The target is TD and POZ domain-containing protein 1 from Araneoidea.

Target sequence: MLQFMYTADHRDLRWNSACQLYEAADKYEILSLKKICSSFLVSDLSVTNACELLDLFDMHQDADEKQVVQNFILKRDAEVFNSEEWKRFIETNTKLAADTMVLKYKK

Starting nanobody (VHH), numbered sequentially along the chain: EVQLQESGGGLVQAGGSLRLSCAASGRTSGIKEMGWFRQAPGKEREFVAEIIWLSGTTYYADSVKGRFTISRDNAKNTVYLQMNSLKPEDTAVYYCAADRNFKIDPDYWGQGTQVTVSS

Here is the predicted structure of the unmutated complex.
């Protein structure tokens, strides 16, 4: 069941739909739908999509989910910080990237 | 809340193989990752392997890369650790762990299973 729904093409459609639905839920203040969408997105978190998700949650002021994404980034810092996605993220979201990296040194 | 039960530990000769299992039960919804840690006598607990539950992406400690394989069975809420080419240095209590938030220190732990590798 999950493997059928977990194909690359099927997953890409669900991811994009979840992002769009998350943004709509935030715009129309449907909190339960917003949480369903964010939980799905976080459950599929990876090195290649972490920057996108961090930006999305920061933009929509979702502090709790933003922290979960930052935990992932810091846990996988060797892979994330050497990725092309992170290099672009530093250029486009410089402050957010710096704020995230500083968390590595806070206790 | 979440219970983790390890099995499959035991005594094995160097060069041998062993397969550990960890079944998760209780409130398992929202678990994002599961993995294995180990603690040898007099040493700190150390990371061995983990798998991101939905994506299946795996990560390994350098000391076990190429010898150990983590896998999952979603239908049984179970992760496995296939340990090949075992060395006396692999002797430890092996702990299953799970987390909902990708924290370095997982929230949920099993009771541990002893693996002893004799020379």
């Amino acid at each position: 069941m999950l493997q059928f729904m977990y194909t690359a093409d099927h997953r890409d459609l669900r991811w994009n739909s979840a992002c769009q639905l998350y943004e709509a839920a935030d715009k129309y203040e449907i909190l339960s739908l917003k949480k369903i969408c964010s939980s799905f997105l976080v459950s599929d978190l990876s090195v290649t999509n972490a920057c996108e998700l961090l930006d999305l949650f920061d933009m929509h002021q979702d502090a709790d989910e933003k922290q979960v994404v930052q935990n992932f980034i810091l846990k996988r810092d060797a892979e994330v910080f050497n990725s092309e996605e992170w290099k672009r993220f530093i250029e486009t979201n410089t402050k957010l990237a710096a704020d995230t990296m500083v968390l590595k040194y806070k206790k | 809340e979440v219970q983790l039960q390890e099995s499959g530990g035991g005594l094995v000769q160097a060069g041998g193989s062993l397969r550990l299992s960890c079944a998760a039960s209780g409130r398992t919804s929202g678990i994002k990752e599961m993995g294995w840690f180990r603690q040898a006598p007099g040493k700190e607990r150390e990371f061995v392997a983990e798998i991101i539950w939905l994506s299946g992406t795996t990560y390994y400690a350098d000391s076990v890369k190429g010898r150990f394989t983590i896998s999952r069975d979603n239908a049984k809420n179970t992760v496995y650790l296939q340990m090949n080419s075992l060395k006396p240095e692999d002797t430890a209590v092996y702990y299953c762990a799970a987390d909902r938030n990708f924290k370095i220190d997982p929230d949920y732990w099993g009771q541990g299973t002893q693996v002893t590798v004799s020379s």

All structures and changes in binding described here are computed predictions, not measurements.

## Variant 1: L54->I

The mutation L54->I, in the binder's CDR2, is predicted to leave binding about the same. The starting design, our first reference, cannot be placed reliably on the target, so the leucine has no contacts to compare. The isoleucine rests against target S43, but moving the branch point of this aliphatic side chain brings no evident benefit. The reference keeps L54.

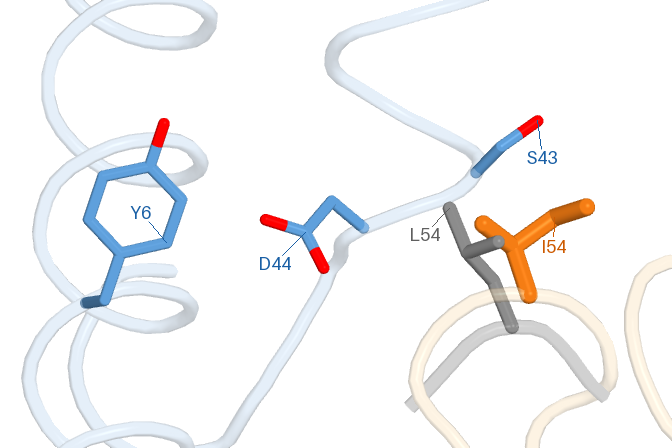
L54->I near target Y6, S43 and D44, with the old side chain in gray, the new one in orange and target residues in blue. Throughout, dashed lines are the polar contacts of just the one model drawn; the description keeps to bonds found in a majority of the models.

## Variant 2: S55->Y

Next door in CDR2, S55->Y is predicted to diminish binding, so the serine stays. Tyrosine keeps a hydroxyl but carries it on a large ring. The extra bulk may be hard to accommodate, although neither design has a dependable binding orientation in which to check that.

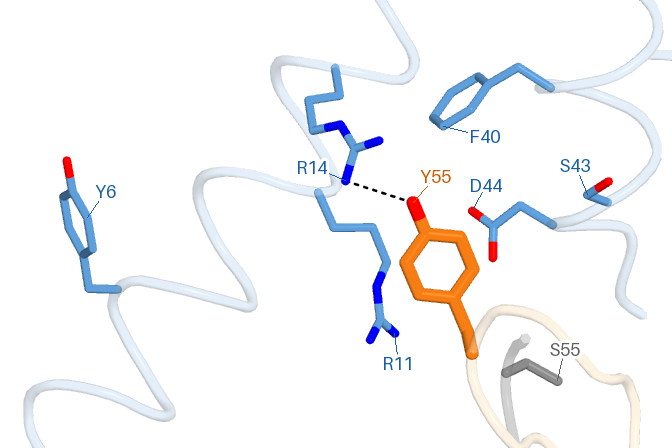
S55->Y with target Y6, R11, R14, F40, S43 and D44.

## Variant 3: F102->V

For F102->V, in CDR3, the prediction is diminished binding. Valine is still hydrophobic, but it has less reach and less surface to bury than phenylalanine. That is a plausible cost, though both complexes are too uncertain to assign contacts. The binder retains F102.

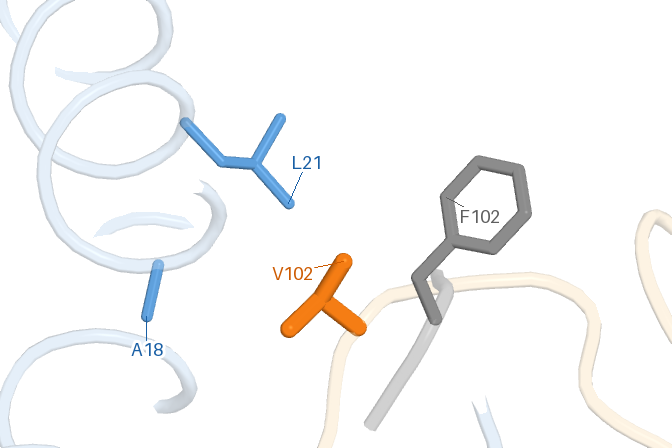
F102->V with target A18 and L21, the old binder superimposed on the new pose.

## Variant 4: L54->Y

Back in CDR2, L54->Y makes no appreciable difference to predicted binding. An aromatic ring with a polar tip replaces the aliphatic group, and the binder's position on the target remains unresolved. There are no contacts to interpret, and the reference is unchanged.

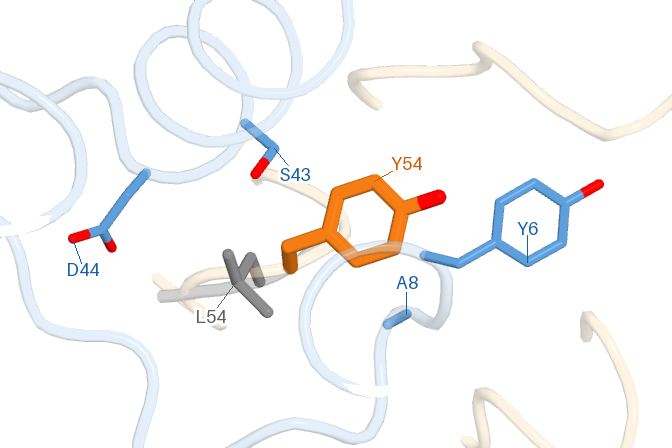
L54->Y with target Y6, A8, S43 and D44.

## Variant 5: K32->Y

In CDR1, K32->Y is predicted to diminish binding and is not kept. It exchanges a flexible, positively charged chain for a rigid, neutral ring. Either the charge or the flexibility could matter, and without a trustworthy model of either complex the cause stays open.

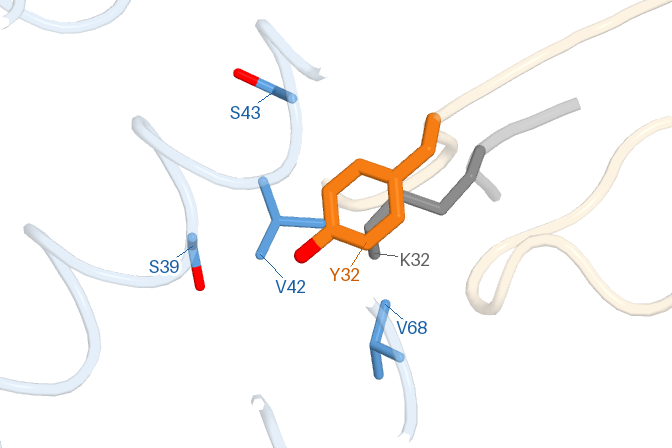
K32->Y with target S39, V42, S43 and V68.

## Variant 6: I104->A

The CDR3 mutation I104->A diminishes predicted binding. Alanine leaves only a methyl group where there was a branched hydrophobic side chain, so some packing may be lost, either against the target or within the nanobody. Neither complex is defined well enough to say, and the isoleucine stays.

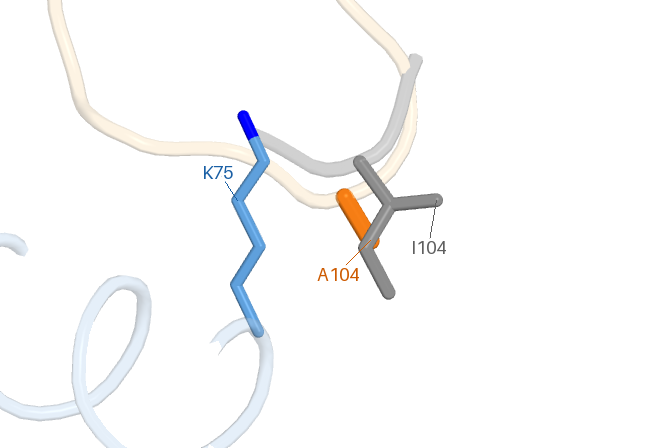
I104->A with target K75.

## Variant 7: I104->P

At the same position, I104->P is also predicted to diminish binding. Proline restricts the backbone and removes its amide hydrogen, which could reshape CDR3. Again there are no reliable contacts, but since alanine fares worse too, the simplest inference is that the isoleucine side chain itself is useful. The starting design remains the reference.

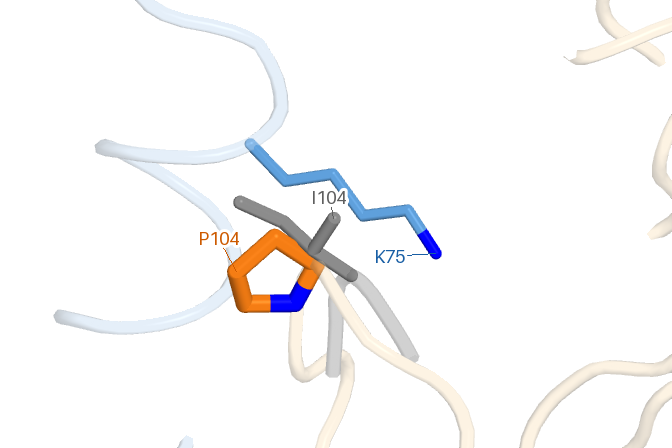
I104->P with target K75.

## Variant 8: K32->R

K32->R, in CDR1, is predicted to boost binding. With lysine the nanobody has no well-defined placement, whereas with arginine it settles onto the target, and R32 lies against target V42.

Arginine preserves the positive charge, reaches slightly farther and ends in a flat guanidinium group that can both pack and donate hydrogen bonds. Given the result with tyrosine, a flat group alone seems insufficient, and the long, charged side chain is probably what suits this helical surface. This variant becomes the reference.

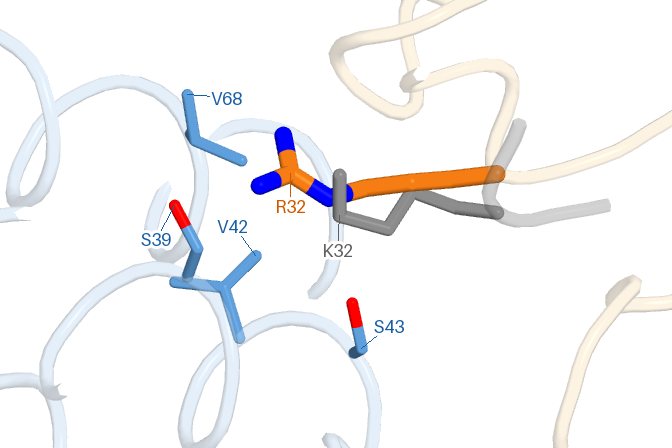
K32->R with target S39, V42, S43 and V68.

## Variant 9: F102->Y

In CDR3, F102->Y is predicted to boost binding greatly. In the reference, the phenylalanine sits among target V42, L45, V68, N71 and F72, a mostly hydrophobic patch. Tyrosine keeps all of that packing and adds a hydrogen bond to the backbone of target V42. The ring appears to fit already, with a backbone polar group within reach of the added hydroxyl.

The effect extends to CDR1, where binder R32 gains hydrogen bonds to the backbone and side chain of target S39 and comes to lie against target S43. Anchoring the ring may therefore help seat the neighboring loop. Y102 joins R32 in the reference.

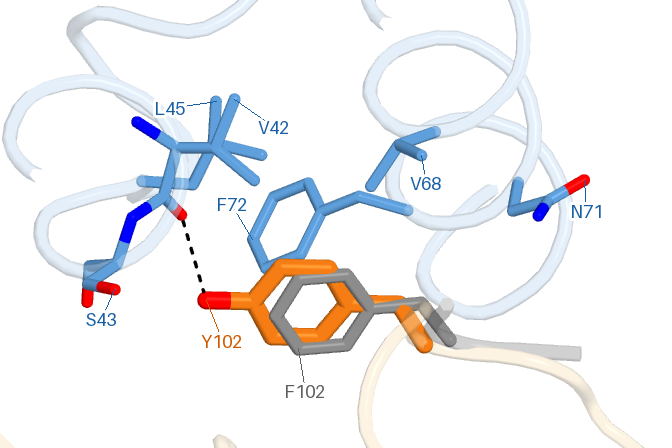
F102->Y with target V42, S43, L45, V68, N71 and F72.

## Variant 10: Y59->Q

With Y59->Q, in CDR2, predicted binding is diminished. The tyrosine lies against target R76, and glutamine maintains that contact while adding a hydrogen bond to target E79. Elsewhere, however, binder E50 loses its salt bridge to target R76.

One reading is that the broad ring holds the arginine where it can pair with E50, and the new hydrogen bond does not repay the loss of that arrangement. The reference keeps Y59.

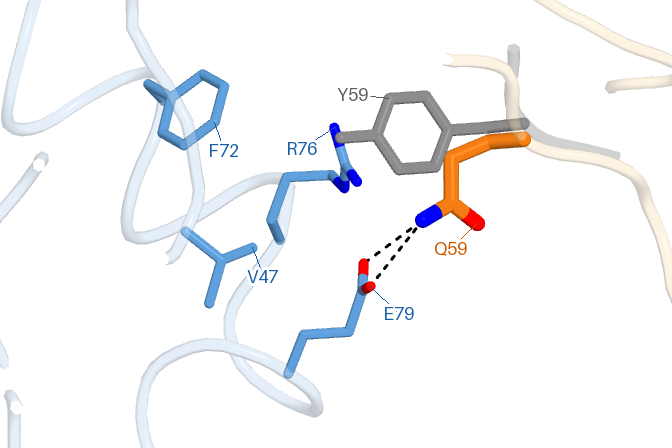
Y59->Q with target V47, F72, R76 and E79.

## Variant 11: E50->R

The CDR2 charge reversal E50->R is predicted to diminish binding severely. Glutamate forms salt bridges with target K75 and R76, while arginine puts a positive charge beside those same basic residues. It does make packing contact with K75, and binder I52 now meets target F72, but these gains probably count for little once attraction turns into repulsion. E50 is retained.

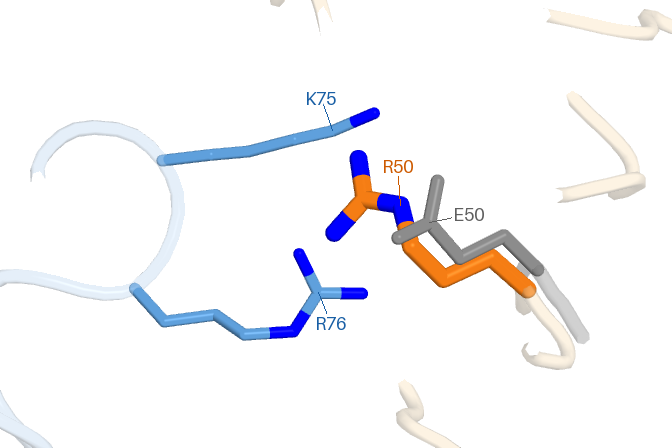
E50->R with target K75 and R76.

## Variant 12: Y102->W

Y102->W, in CDR3, sharply diminishes predicted binding. Tyrosine nestles among target V42, L45, V68, N71 and F72 and bonds to the V42 backbone, but with tryptophan the binder no longer has a reliable placement. The indole is larger and lacks the hydroxyl, so it probably matches neither the space nor the hydrogen-bond geometry. Together with the earlier valine result, this suggests a site sized for a six-membered ring. The tyrosine stays.

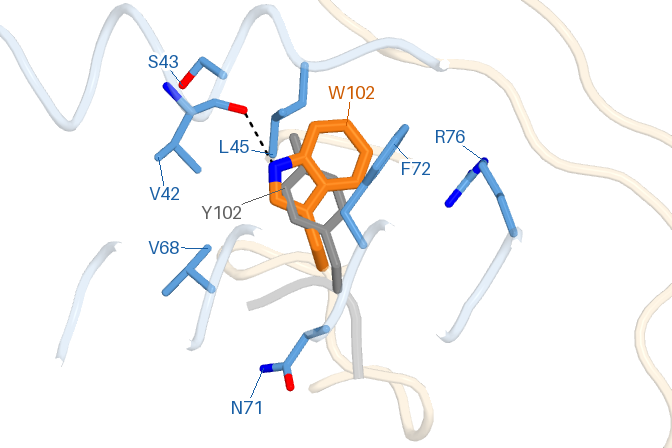
Y102->W with target V42, S43, L45, V68, N71, F72 and R76.

## Variant 13: I52->V

Predicted binding holds about steady with I52->V, in CDR2. Isoleucine only grazes target S43 and R76, and the shorter valine makes no persistent contact with the target. Giving up such marginal contacts seems to cost little, and the reference is unchanged.

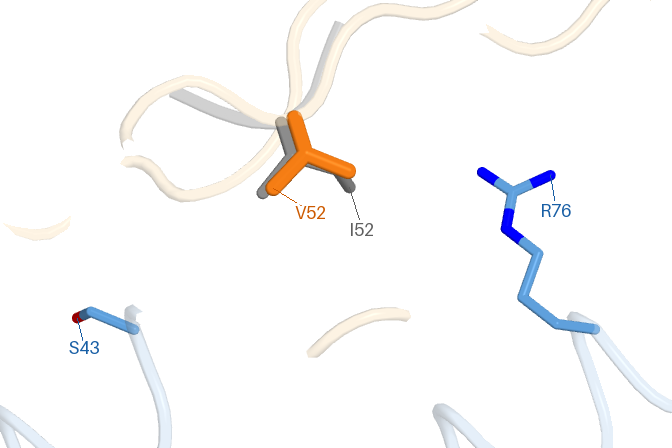
I52->V with target S43 and R76.

## Variant 14: I52->L

At the same CDR2 position, I52->L is predicted to boost binding. Where isoleucine brushes target S43 and R76, leucine brushes the hydrophobic L45 and F72, which also surround binder Y102. Nearby, binder L54 gains packing against target F40.

The direct contacts are too light to explain the result convincingly. Unlike isoleucine and valine, leucine is unbranched at the beta carbon, which may let CDR2 sit more comfortably against the target. The reference now carries R32, L52 and Y102.

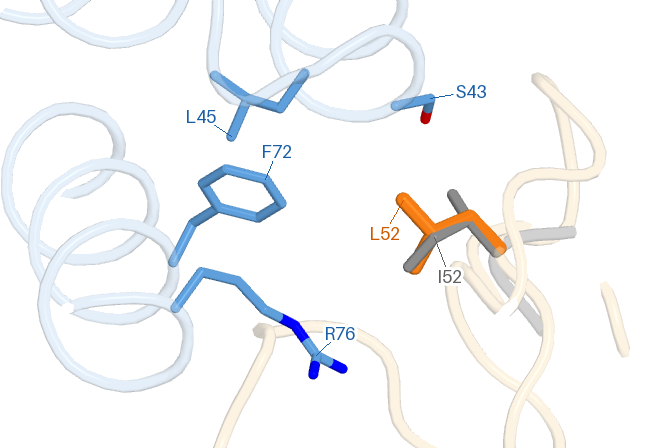
I52->L with target S43, L45, F72 and R76.

## Variant 15: Y59->D

Y59->D, in CDR2, is predicted to diminish binding by a wide margin. Tyrosine rests against target R76, whereas the short aspartate scarcely reaches it and forms no salt bridge, despite the complementary charge. Both glutamine and aspartate thus point to the value of the ring. Aspartate may pay a further penalty for bringing negative charge toward target E79 and binder E50. The mutation is not kept.

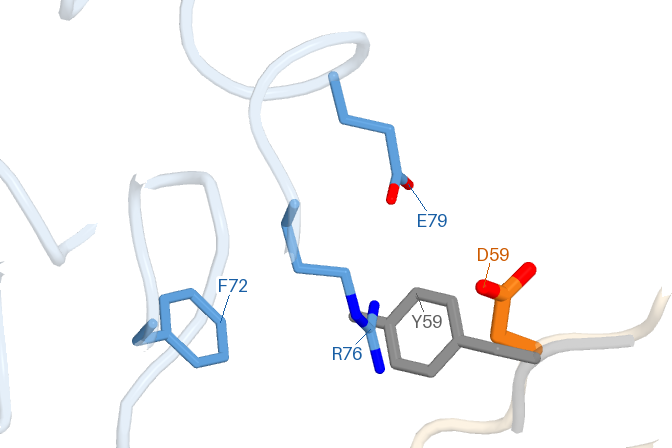
Y59->D with target F72, R76 and E79.

## Variant 16: L54->Y

On the current reference, L54->Y again leaves predicted binding essentially unchanged. This time the CDR2 contacts can be read: leucine lies across target F40, S43 and D44, while tyrosine retains only S43. The narrower footprint does not explain the even result, but the position seems tolerant, as isoleucine also suggests. The reference keeps the leucine.

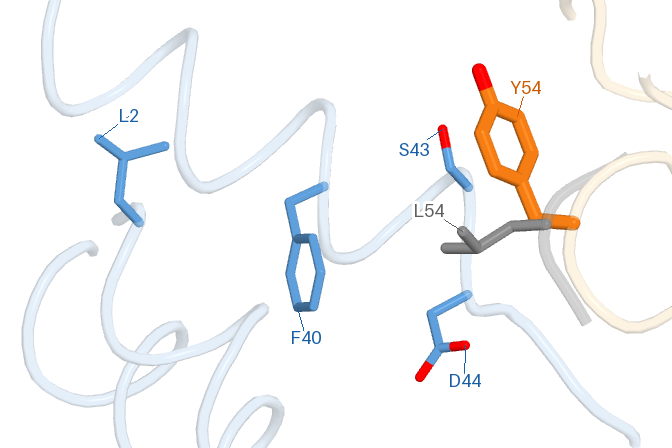
L54->Y with target L2, F40, S43 and D44.

## Variant 17: S55->D

For S55->D, in CDR2, the prediction is greatly diminished binding. Serine makes only glancing contact with target R11 and D44, yet with aspartate the whole placement becomes uncertain. Repulsion from D44 could outweigh any attraction to R11, though that cannot be read from the variant's structure. Tyrosine is also unfavorable here in the starting design, so a small, uncharged residue seems preferred. S55 stays.

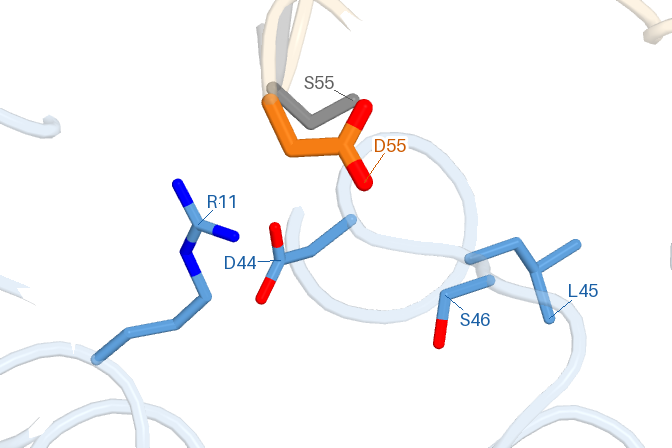
S55->D with target R11, D44, L45 and S46, the variant superimposed on the earlier design's pose.

## Variant 18: K103->Q

The CDR3 mutation K103->Q is predicted to neither boost nor diminish binding noticeably. Both residues hydrogen-bond to target K75 through the binder's backbone, which probably explains why the side chain can change. Binder D99 gains a salt bridge to target K75 without any clear overall benefit, and the reference retains K103.

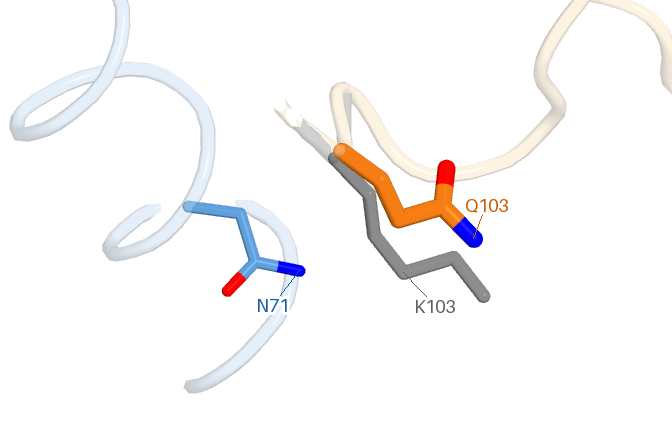
K103->Q with target N71.

## What the target wants

The best design is variant 14, K32->R/I52->L/F102->Y. Its mutations together are predicted to boost binding greatly over the starting nanobody, and its interface is modelled with confidence.

Final sequence: EVQLQESGGGLVQAGGSLRLSCAASGRTSGIREMGWFRQAPGKEREFVAEILWLSGTTYYADSVKGRFTISRDNAKNTVYLQMNSLKPEDTAVYYCAADRNYKIDPDYWGQGTQVTVSS

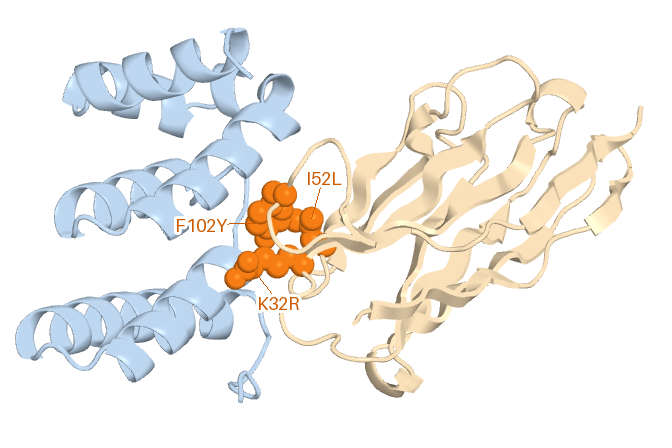
The whole final complex, with the target in pale blue, the binder in pale orange and the side chains from K32->R/I52->L/F102->Y as orange spheres.

The predictions favor a binder that serves both a hydrophobic patch and the adjacent basic residues on this mostly helical surface. At binder position 102 they favor tyrosine, whose ring sits among target V42, L45, V68, N71 and F72 and whose hydroxyl reaches the V42 backbone. At position 32 they favor arginine, which in the final model hydrogen-bonds to target S39 and S43 and lies against V42 and S43. Leucine is preferred at 52, apparently for its shape more than its direct contacts.

Target K75 and R76 call for well-placed acidic partners and supporting packing. Binder E50 pairs with both, Y59 lies against R76 and I104 against K75. Binder E33 also forms a salt bridge with target K75, and binder N101 contacts target V68 and N71, but neither is tested by mutation. Binder positions 54 and 103 tolerate the substitutions tried.

The changes to avoid, by these predictions, are a positive charge at binder position 50, loss of the ring at 59, valine or tryptophan at 102, tyrosine at 32, a bulky or acidic residue at 55, and alanine or proline at 104. What they favor are conservative changes that keep a side chain's character while refining its reach, branching or hydrogen bonding.